User: The target is a LuxR-type helix-turn-helix domain-containing protein from Pseudomonadota, possibly just one domain of it.

Its sequence is: MEATVETAPAGGPVSPLVQLTPTQMKVLRGVHSGQLNKQIAYELGIAEATVKAHMTALMRKLNVRNRTQVAIAAQALQI

The starting antibody Fv is: VH: QVQLVQSGAEVKKPGASVKVSCKAFGYTFTDYIIHWVRQAPGQGLEWVGWILPYSGKTNYAQKFQGRVTMTRDTSISTAYMELSRLRSDDTAVYYCARRSFYISGFDIWGQGTMVTVSS VL: DIQMTQSPSSVSASVGDRVTIACRASESIANVLNWYQQRPGKAPQLLIYAASKLHSGVPSRFSGSGSGTDFTLTINSLQPEDFATYYCQQNFDPPSTFGGGTKLEIK

In silico complex, binder last:
């Protein structure tokens, strides 16, 4: 059963990407590229725990519930 | 014993450059990130930037962009910070500190290097 | 940039006292908040990371709490070696930033 992903409000008046910090945008791009959290951490020079904290924050901003939905949202936003 | 040992105090005139060294002992230098933090006399702590010793990649605070260069020599487990076009308000103790890729805290600090900029 | 506001800027206390130091972030930093102790003339030393986790070798009289924007360092039963300056630091989003410090002085 495919989970129904509620598309982030990308078509609203303000794109959810505008709400992302530069670090959160880089994390989103890493997820979209299929990188693991520790690979993202290494590329950004931040701790893996900090990547996880950013993942939680960006999931809230994108109104999604997990990493798979983050990747789907990233694809829909054409990043 | 895990430690970071920094080069000695420097006295510089405005407009000059300074290069501070930070030698790592007792751990695998390329497994940790090196941060640089400064502290003006009687003041708080100010982040300057970091370097990834494995790759040489850097990230600088905007305030220092264009004046700071961080480098390393992995063969001698040493990181460097060079600050150019010095001004009197660059007078500070400059610290190097390491951080693992697992936690956000800086767990080992060098002893500090006093850089004095005066006419 | 994320601003870190520390309060109080100084506090006088006696050996055996309990002291609480506050740190506020200008926006959420999750739990990515570190506490450092700096004795006069020395480099800072890590006390607490991830808001509440004690660094190796730090006495249990130190504790940290909070998440999001509001954080607290508590020192129970002050010892003579605890008179120092304390800094909070966010390392959630670059540039990393520190609070202004809290100087803990003997009364």
């Amino acid at each position: 059963m495919e989970a129904t992903v509620e598309t982030a409000p990308a078509g609203g008046p303000v794109s959810p990407l505008v709400q992302l910090t530069p670090t959160q945008m880089k994390v989103l791009r890493g997820v979209h590229s299929g990188q693991l959290n520790k690979q993202i951490a290494y590329e950004l020079g931040i701790a893996e725990a900090t990547v996880k904290a950013h993942m939680t924050a960006l999931m809230r901003k994108l109104n999604v519930r997990n990493r798979t939905q983050v990747a789907i949202a990233a694809q829909a936003l054409q990043i | 014993q895990v430690q970071l040992v920094q080069s000695g105090a420097e006295v510089k005139k405005p407009g000059a450059s300074v290069k501070v060294s930070c030698k790592a002992f007792g751990y695998t230098f390329t497994d940790y990130i090196i941060h640089w933090v400064r502290q003006a006399p009687g003041q708080g702590l100010e982040w300057v930037g970091w370097i990834l010793p494995y790759s040489g990649k850097t990230n600088y605070a905007q305030k220092f962009q264009g004046r700071v260069t961080m480098t390393r020599d992995t063969s001698i487990s040493t990181a460097y910070m060079e600050l150019s076009r010095l001004r009197s308000d660059d007078t500070a103790v400059y610290y190097c500190a390491r951080r693992s890729f697992y936690i956000s805290g800086f767990d080992i600090w060098g002893q500090g290097t006093m850089v004095t900029v005066s006419s | 940039d994320i601003q870190m506001t520390q309060s109080p800027s100084s506090v006088s206390a006696s050996v055996g006292d309990r002291v609480t130091i506050a740190c506020r972030a200008s926006e959420s930093i999750a739990n990515v908040l570190n506490w450092y102790q700096q004795r006069p003339g020395k480099a800072p030393q890590l006390l607490i990371y991830a808001a509440s986790k004690l660094h190796s070798g730090v006495p249990s009289r130190f504790s940290g709490s909070g998440s999001g924007t509001d954080f607290t360092l508590t020192i129970n039963s002050l010892q003579p070696e605890d008179f120092a300056t304390y800094y909070c630091q966010q390392n959630f989003d670059p540039p990393s930033t520190f609070g202004g410090g809290t100087k803990l002085e003997i009364k």

Where is the site?

Expert: It covers a target loop, Gly45 to Ala47, the helices on either side, and a nearby helix bearing Thr23. The structures and binding effects here are plausible, but all are computed rather than measured. Numbering runs sequentially along each chain, without an antibody scheme.

User: The first round is heavy-chain S104L + light-chain A30L. Is it harmful or helpful to the complex?

Expert: Heavy-chain Ser104 grazes target Ala47 and Thr50, and light-chain Ala30 grazes target Ala53. The pair is predicted to be harmful, so the starting design remains the incumbent, the best so far. No reliable bound structure emerges. A leucine may crowd the interface, but neither mutation can be singled out.

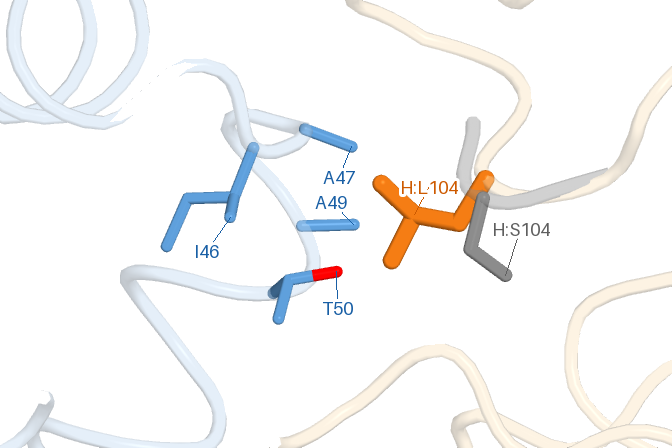
Heavy-chain S104L is overlaid on the earlier pose near target Ala47 and Thr50, with the old side chain gray, the new one orange and target residues blue. Only one of the repeated predictions is pictured each time, with dashes for its possible hydrogen bonds; the discussion ignores those that don't recur across predictions.

User: What is the net effect of heavy-chain R99Y?

Expert: Arg99, in CDR-H3, hydrogen-bonds to the backbone of target Gly45 and rests against target Ile46. The prediction is a net loss in binding, with no dependable placement of the antibody. Tyrosine probably cannot reproduce the way arginine's long, flexible side chain reaches that backbone.

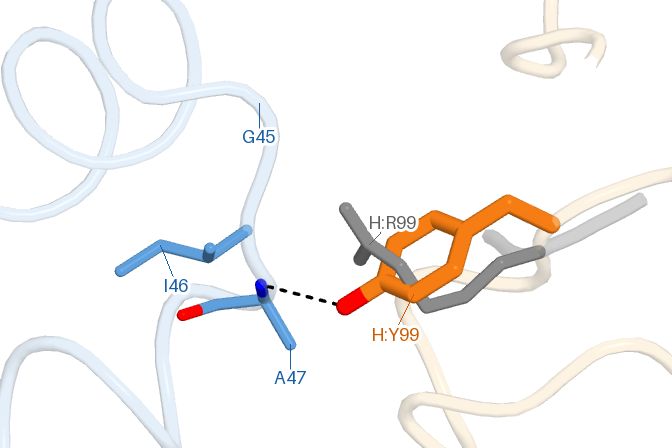
Heavy-chain R99Y is shown with target Gly45, Ile46 and Ala47.

User: Is the target predicted to be bound less tightly after heavy-chain R99W + Y102I?

Expert: Arg99 holds the target loop, while Tyr102 skims target Ala47, Glu48 and Ala49. Yes, weaker binding is predicted, and the binding mode is uncertain. Losing arginine again is a likely cause, although Y102I may contribute.

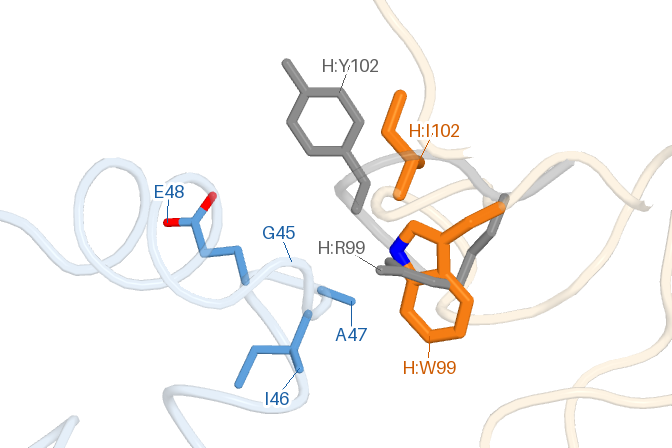
Heavy-chain R99W + Y102I is overlaid on the earlier pose beside target Gly45 to Glu48.

User: Does heavy-chain S55M help or harm?

Expert: Ser55, in CDR-H2, only brushes target Tyr42. The mutation is expected to harm the complex. There is no trustworthy structure to explain why, though methionine may be too long for the space.

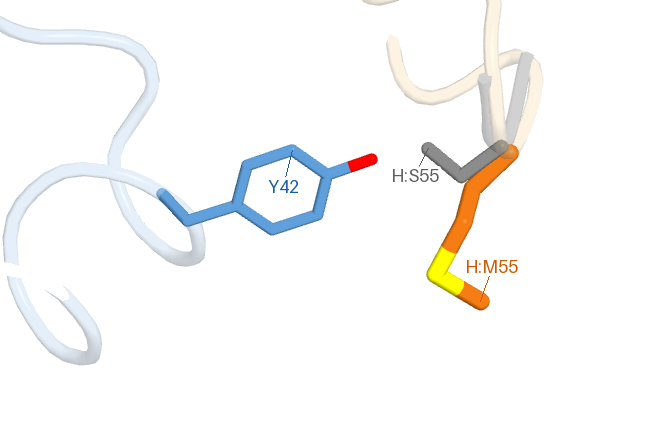
Heavy-chain S55M is overlaid on the earlier pose beside target Tyr42.

User: What is the net effect of heavy-chain I103L?

Expert: Ile103, in CDR-H3, makes marginal contact with target Ala47. No net effect is predicted, so the incumbent stays. Leucine's contact is just as marginal, as suits a swap between similar side chains. Elsewhere, heavy-chain Arg99 meets target Ala47, heavy-chain Tyr102 forms a backbone hydrogen bond with target Ala49, and light-chain Pro94 meets target Ile46, all without evident benefit.

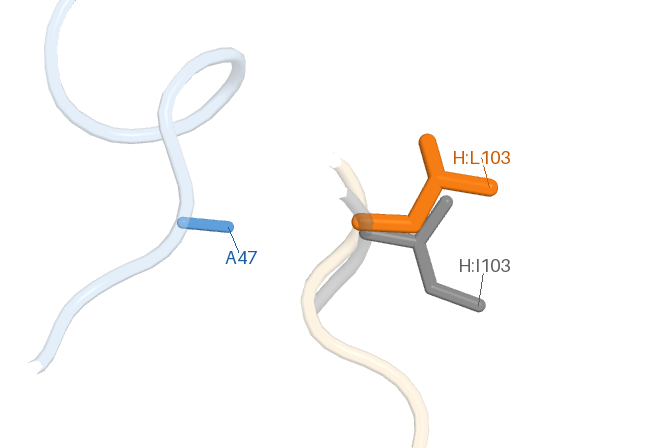
Heavy-chain I103L is shown with target Ala47.

User: Is binding expected to be looser after heavy-chain I33N + light-chain F92Q?

Expert: Ile33, in CDR-H1, lies against target Gly45. Phe92, in CDR-L3, covers target Ala53 and His54, and its backbone hydrogen-bonds to that histidine. Yes, modelled binding is looser, with no convincing complex. Both mutations make a hydrophobic contact polar, which could explain the loss, but their shares are unknown.

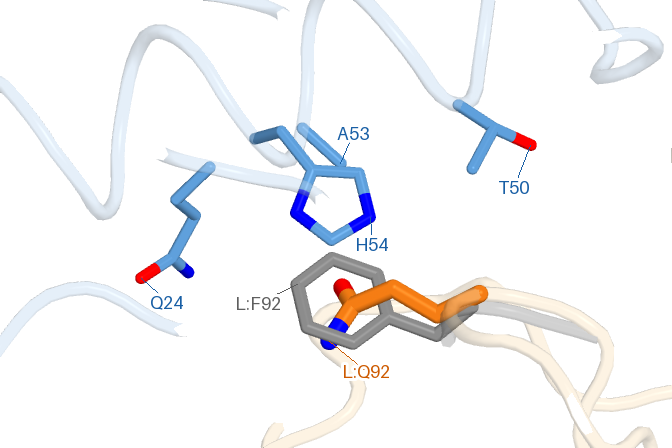
Light-chain F92Q is overlaid on the earlier pose near target Ala53 and His54.

User: Is heavy-chain W50M harmful or helpful?

Expert: Trp50, in CDR-H2, sits against target Leu44 and Gly45. Replacing it is predicted to be harmful and leaves the antibody's position unresolved. Methionine is also hydrophobic, so the broad, rigid ring is probably what matters. Glycine has no side chain and leaves its backbone open to such a flat surface.

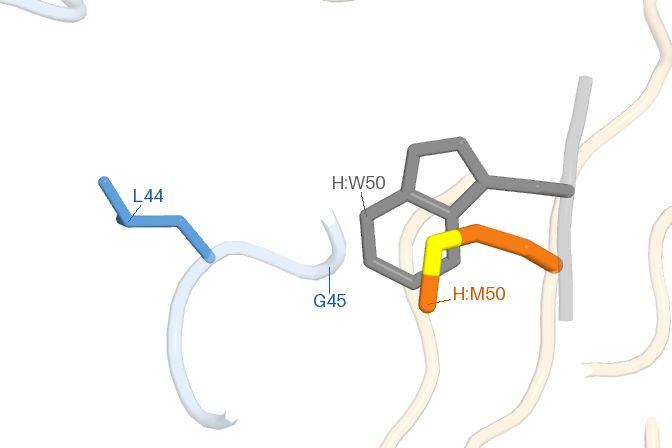
Heavy-chain W50M is shown with target Leu44 and Gly45.

User: What does heavy-chain S104V do to binding overall?

Expert: Ser104 lies just within reach of target Ala47 and Thr50. A net loss is computed, without a reliable pose. Valine here and leucine earlier are both bulkier and less polar than serine, suggesting that this position prefers something small or polar, though only valine is tested alone.

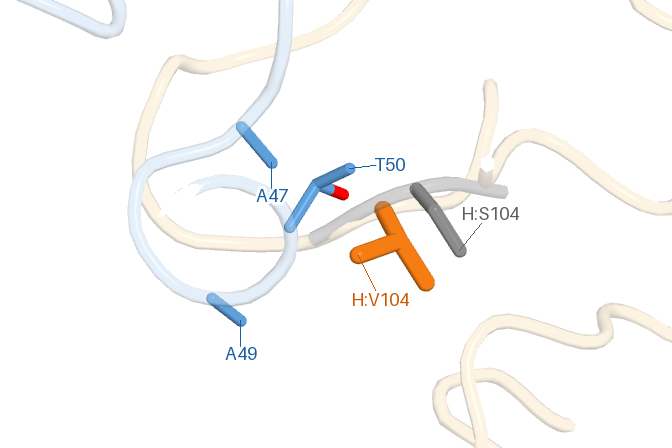
Heavy-chain S104V is shown with target Ala47, Ala49 and Thr50.

User: Is the target expected to be held less tightly after heavy-chain Y54I + I103L?

Expert: Tyr54, in CDR-H2, leans on target Tyr42, and Ile103 grazes target Ala47. Yes, the predicted hold is weaker, and no clear binding mode appears. Since I103L alone is about neutral, suspicion falls on Y54I, which removes a contact between aromatic side chains.

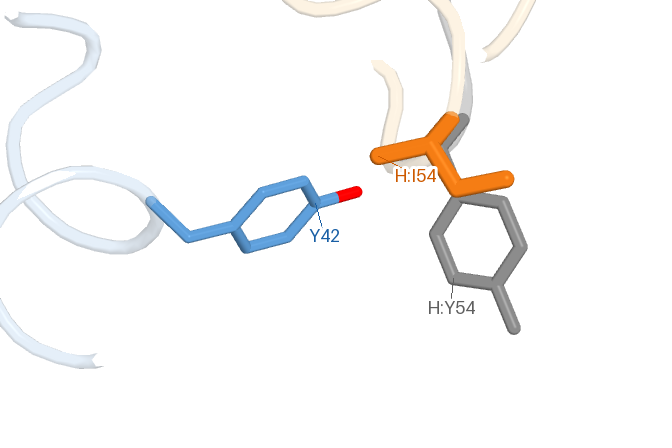
Heavy-chain Y54I is overlaid on the earlier pose beside target Tyr42.

User: Does light-chain A30I harm or help the complex?

Expert: Ala30, in CDR-L1, scarcely reaches target Ala53. The mutation is predicted to help greatly, and this variant becomes the incumbent. Ile30 fits against target Ala53 and Thr56, probably covering helix surface that alanine is too short to bury. Heavy-chain Phe101 also gains contact with target Ala41, and heavy-chain Tyr102 gains a backbone hydrogen bond with target Ala49. The earlier loss with light-chain A30L may reflect its partner mutation or leucine's different shape.

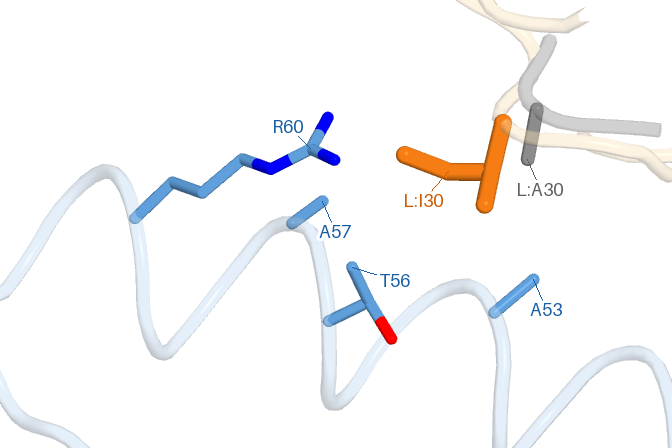
Light-chain A30I is shown with target Ala53, Thr56, Ala57 and Arg60.

User: What is the net effect of adding heavy-chain F101R?

Expert: Phe101, in CDR-H3, contacts target Ala41 and Tyr42 and pairs backbone to backbone with target Glu48. A net gain is predicted, and the mutation is kept. Arg101 retains the backbone hydrogen bond but loses the ring's packing, so the contacts do not explain the gain. A positive charge near target Glu48 might help, although no salt bridge appears.

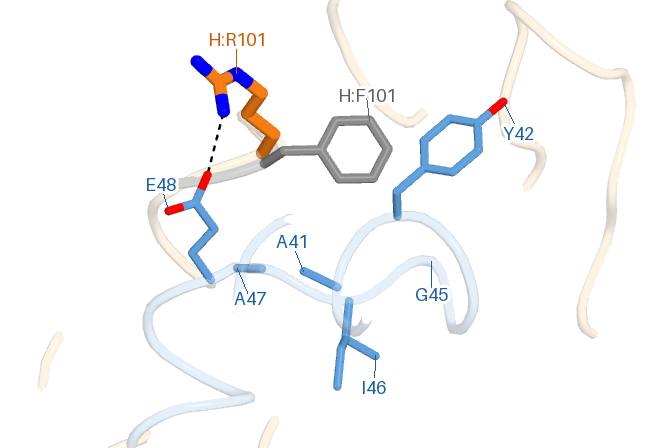
Heavy-chain F101R is shown with target Ala41, Tyr42 and Glu48.

User: Is the target predicted to be bound less tightly after heavy-chain Y102E + light-chain D93E?

Expert: Tyr102 now rests on target Glu48 and shares a backbone hydrogen bond with target Ala49. Asp93, in CDR-L3, hydrogen-bonds to target Thr23. No, tighter binding is predicted, and both mutations join the incumbent.

Light-chain Glu93 lies against target Thr21 and Thr23, hydrogen-bonding to both and to the latter's backbone. Heavy-chain Glu102 keeps only the backbone bond, while heavy-chain Leu52 and Arg101 pick up target Gly45 and Tyr42, respectively. Glutamate's extra methylene plausibly brings the light-chain carboxylate within reach of both threonines, but the pairing prevents assigning credit.

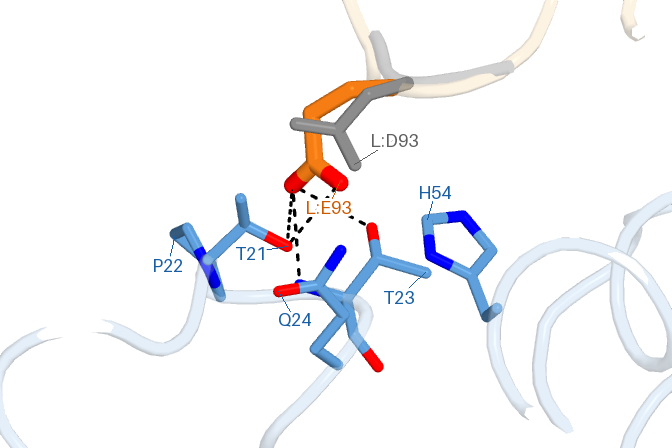
Light-chain D93E is shown with target Thr21 to Gln24 and His54.

User: Is heavy-chain I33V + I103E helpful or harmful?

Expert: By now Ile33 has no consistent target contact, and Ile103 still grazes target Ala47. The pair is computed to be helpful and is carried forward. Val33 brushes target Gly45, and Glu103 brushes target Ala47 and Ala49. Heavy-chain Leu52 and Arg101 lose their recent contacts, and Arg101 also loses its backbone bond to target Glu48. These changes do not account for the improvement.

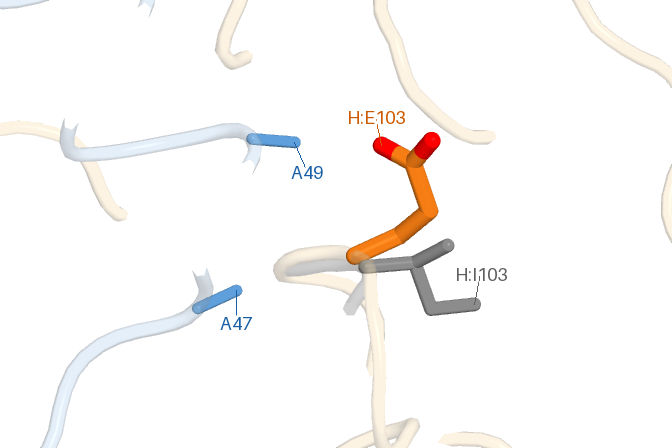
Heavy-chain I103E is shown with target Ala47 and Ala49.

User: What is the net result of heavy-chain W50S + light-chain F92V?

Expert: Trp50 covers target Leu44 and Gly45, and Phe92 covers target Ala53 and His54. A net loss in binding is predicted, so both rings stay. Ser50 has no stable contact, while Val92 keeps its packing and backbone bond with target His54 but misses Ala53.

The antibody also shifts. Heavy-chain Leu52 and Ser55 engage target Tyr42, light-chain Ile30 trades target Thr56 for His54, and heavy-chain Arg99 lets go of target Gly45 and Ile46. One or both rings probably help seat the whole interface.

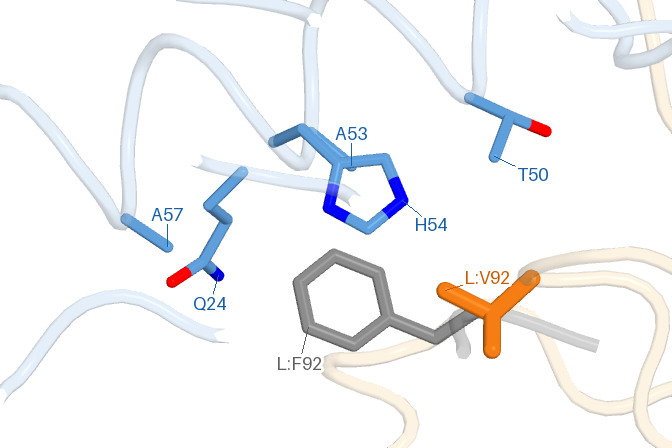
Light-chain F92V is shown with target Thr50, Ala53 and His54.

User: Will predicted binding weaken after heavy-chain Y54K + E102I?

Expert: Tyr54 leans on target Tyr42. Glu102 has its backbone bond to target Ala49 but sits near the like charge of target Glu48. No, predicted binding is about equally tight, and the incumbent stands. Lys54 only skims target Tyr42, Ile102 keeps the backbone bond, and heavy-chain Leu52 regains target Gly45. Relief of repulsion may offset the lost aromatic packing.

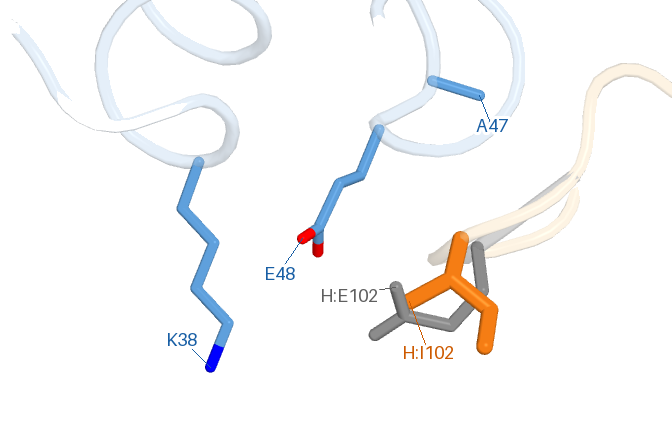
Heavy-chain E102I is shown with target Lys38, Ala47 and Glu48.

User: Is light-chain E93H harmful or helpful?

Expert: Glu93 hydrogen-bonds to target Thr21 and Thr23. The mutation is predicted to be very harmful and is dropped. His93 touches target Thr21 but makes none of those bonds, and heavy-chain Trp50 loses target Leu44. Histidine apparently cannot replace a carboxylate that accepts several hydrogen bonds at once.

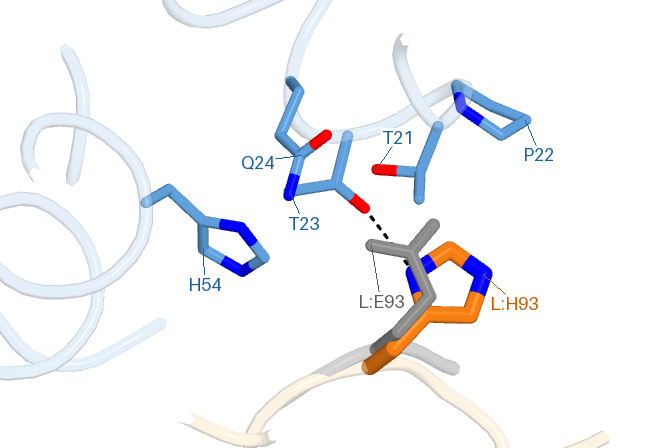
Light-chain E93H is shown with target Thr21 to Gln24 and His54.

User: What is the net effect of light-chain V32F?

Expert: Val32, in CDR-L1, lightly contacts target Thr50 and Ala53 in the incumbent. A large loss in binding is predicted, with no credible pose. The ring may not fit against the helix, since a light contact need not mean spare room.

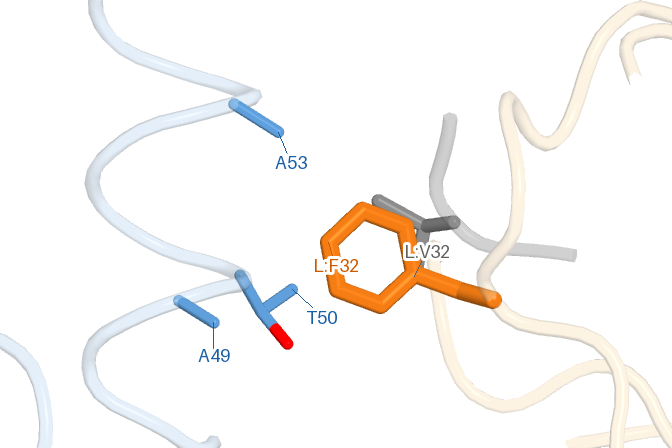
Light-chain V32F is shown with target Ala49, Thr50 and Ala53.

User: Which design is best overall?

Expert: It is the incumbent carrying heavy-chain I33V + F101R + Y102E + I103E and light-chain A30I + D93E. Its predicted binding is far better than the starting design's, and its interface is modelled with confidence.

Its sequence is: VH: QVQLVQSGAEVKKPGASVKVSCKAFGYTFTDYVIHWVRQAPGQGLEWVGWILPYSGKTNYAQKFQGRVTMTRDTSISTAYMELSRLRSDDTAVYYCARRSREESGFDIWGQGTMVTVSS VL: DIQMTQSPSSVSASVGDRVTIACRASESIINVLNWYQQRPGKAPQLLIYAASKLHSGVPSRFSGSGSGTDFTLTINSLQPEDFATYYCQQNFEPPSTFGGGTKLEIK

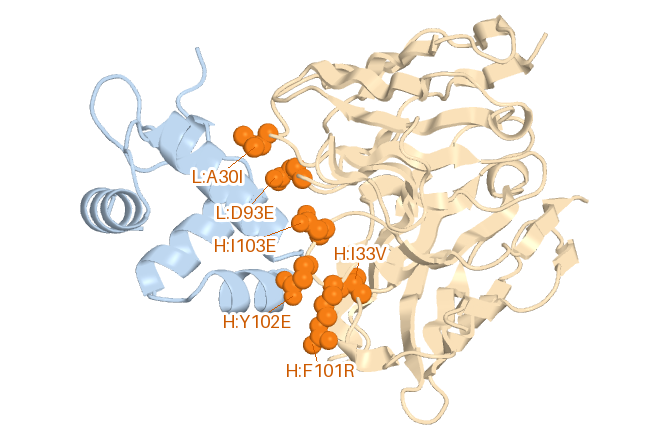
The whole final complex shows the target in pale blue and the binder in pale orange, with side chains that differ from the start as orange spheres.

User: What does this target want from a binder?

Expert: On the heavy chain, the predictions favor a broad ring at Trp50 over target Leu44 and Gly45, and a long hydrogen-bond donor at Arg99 for the target loop's backbone. Heavy-chain Tyr54 adds aromatic contact with target Tyr42, and heavy-chain Lys57, never varied, bonds to the backbone of target Glu43. Heavy-chain position 102 bonds through its own backbone and accepts varied side chains.

On the light chain, they favor hydrophobic Ile30 against target Ala53, Thr56 and Ala57, and the long carboxylate of Glu93 at target Thr21 and Thr23. The ring of light-chain Phe92 over target Ala53 and His54 also seems worth keeping, though it is only changed in pairs.

They disfavor replacing heavy-chain Trp50 or Arg99, losing the carboxylate at light-chain Glu93, and adding hydrophobic bulk at heavy-chain Ser55, heavy-chain Ser104 or light-chain Val32.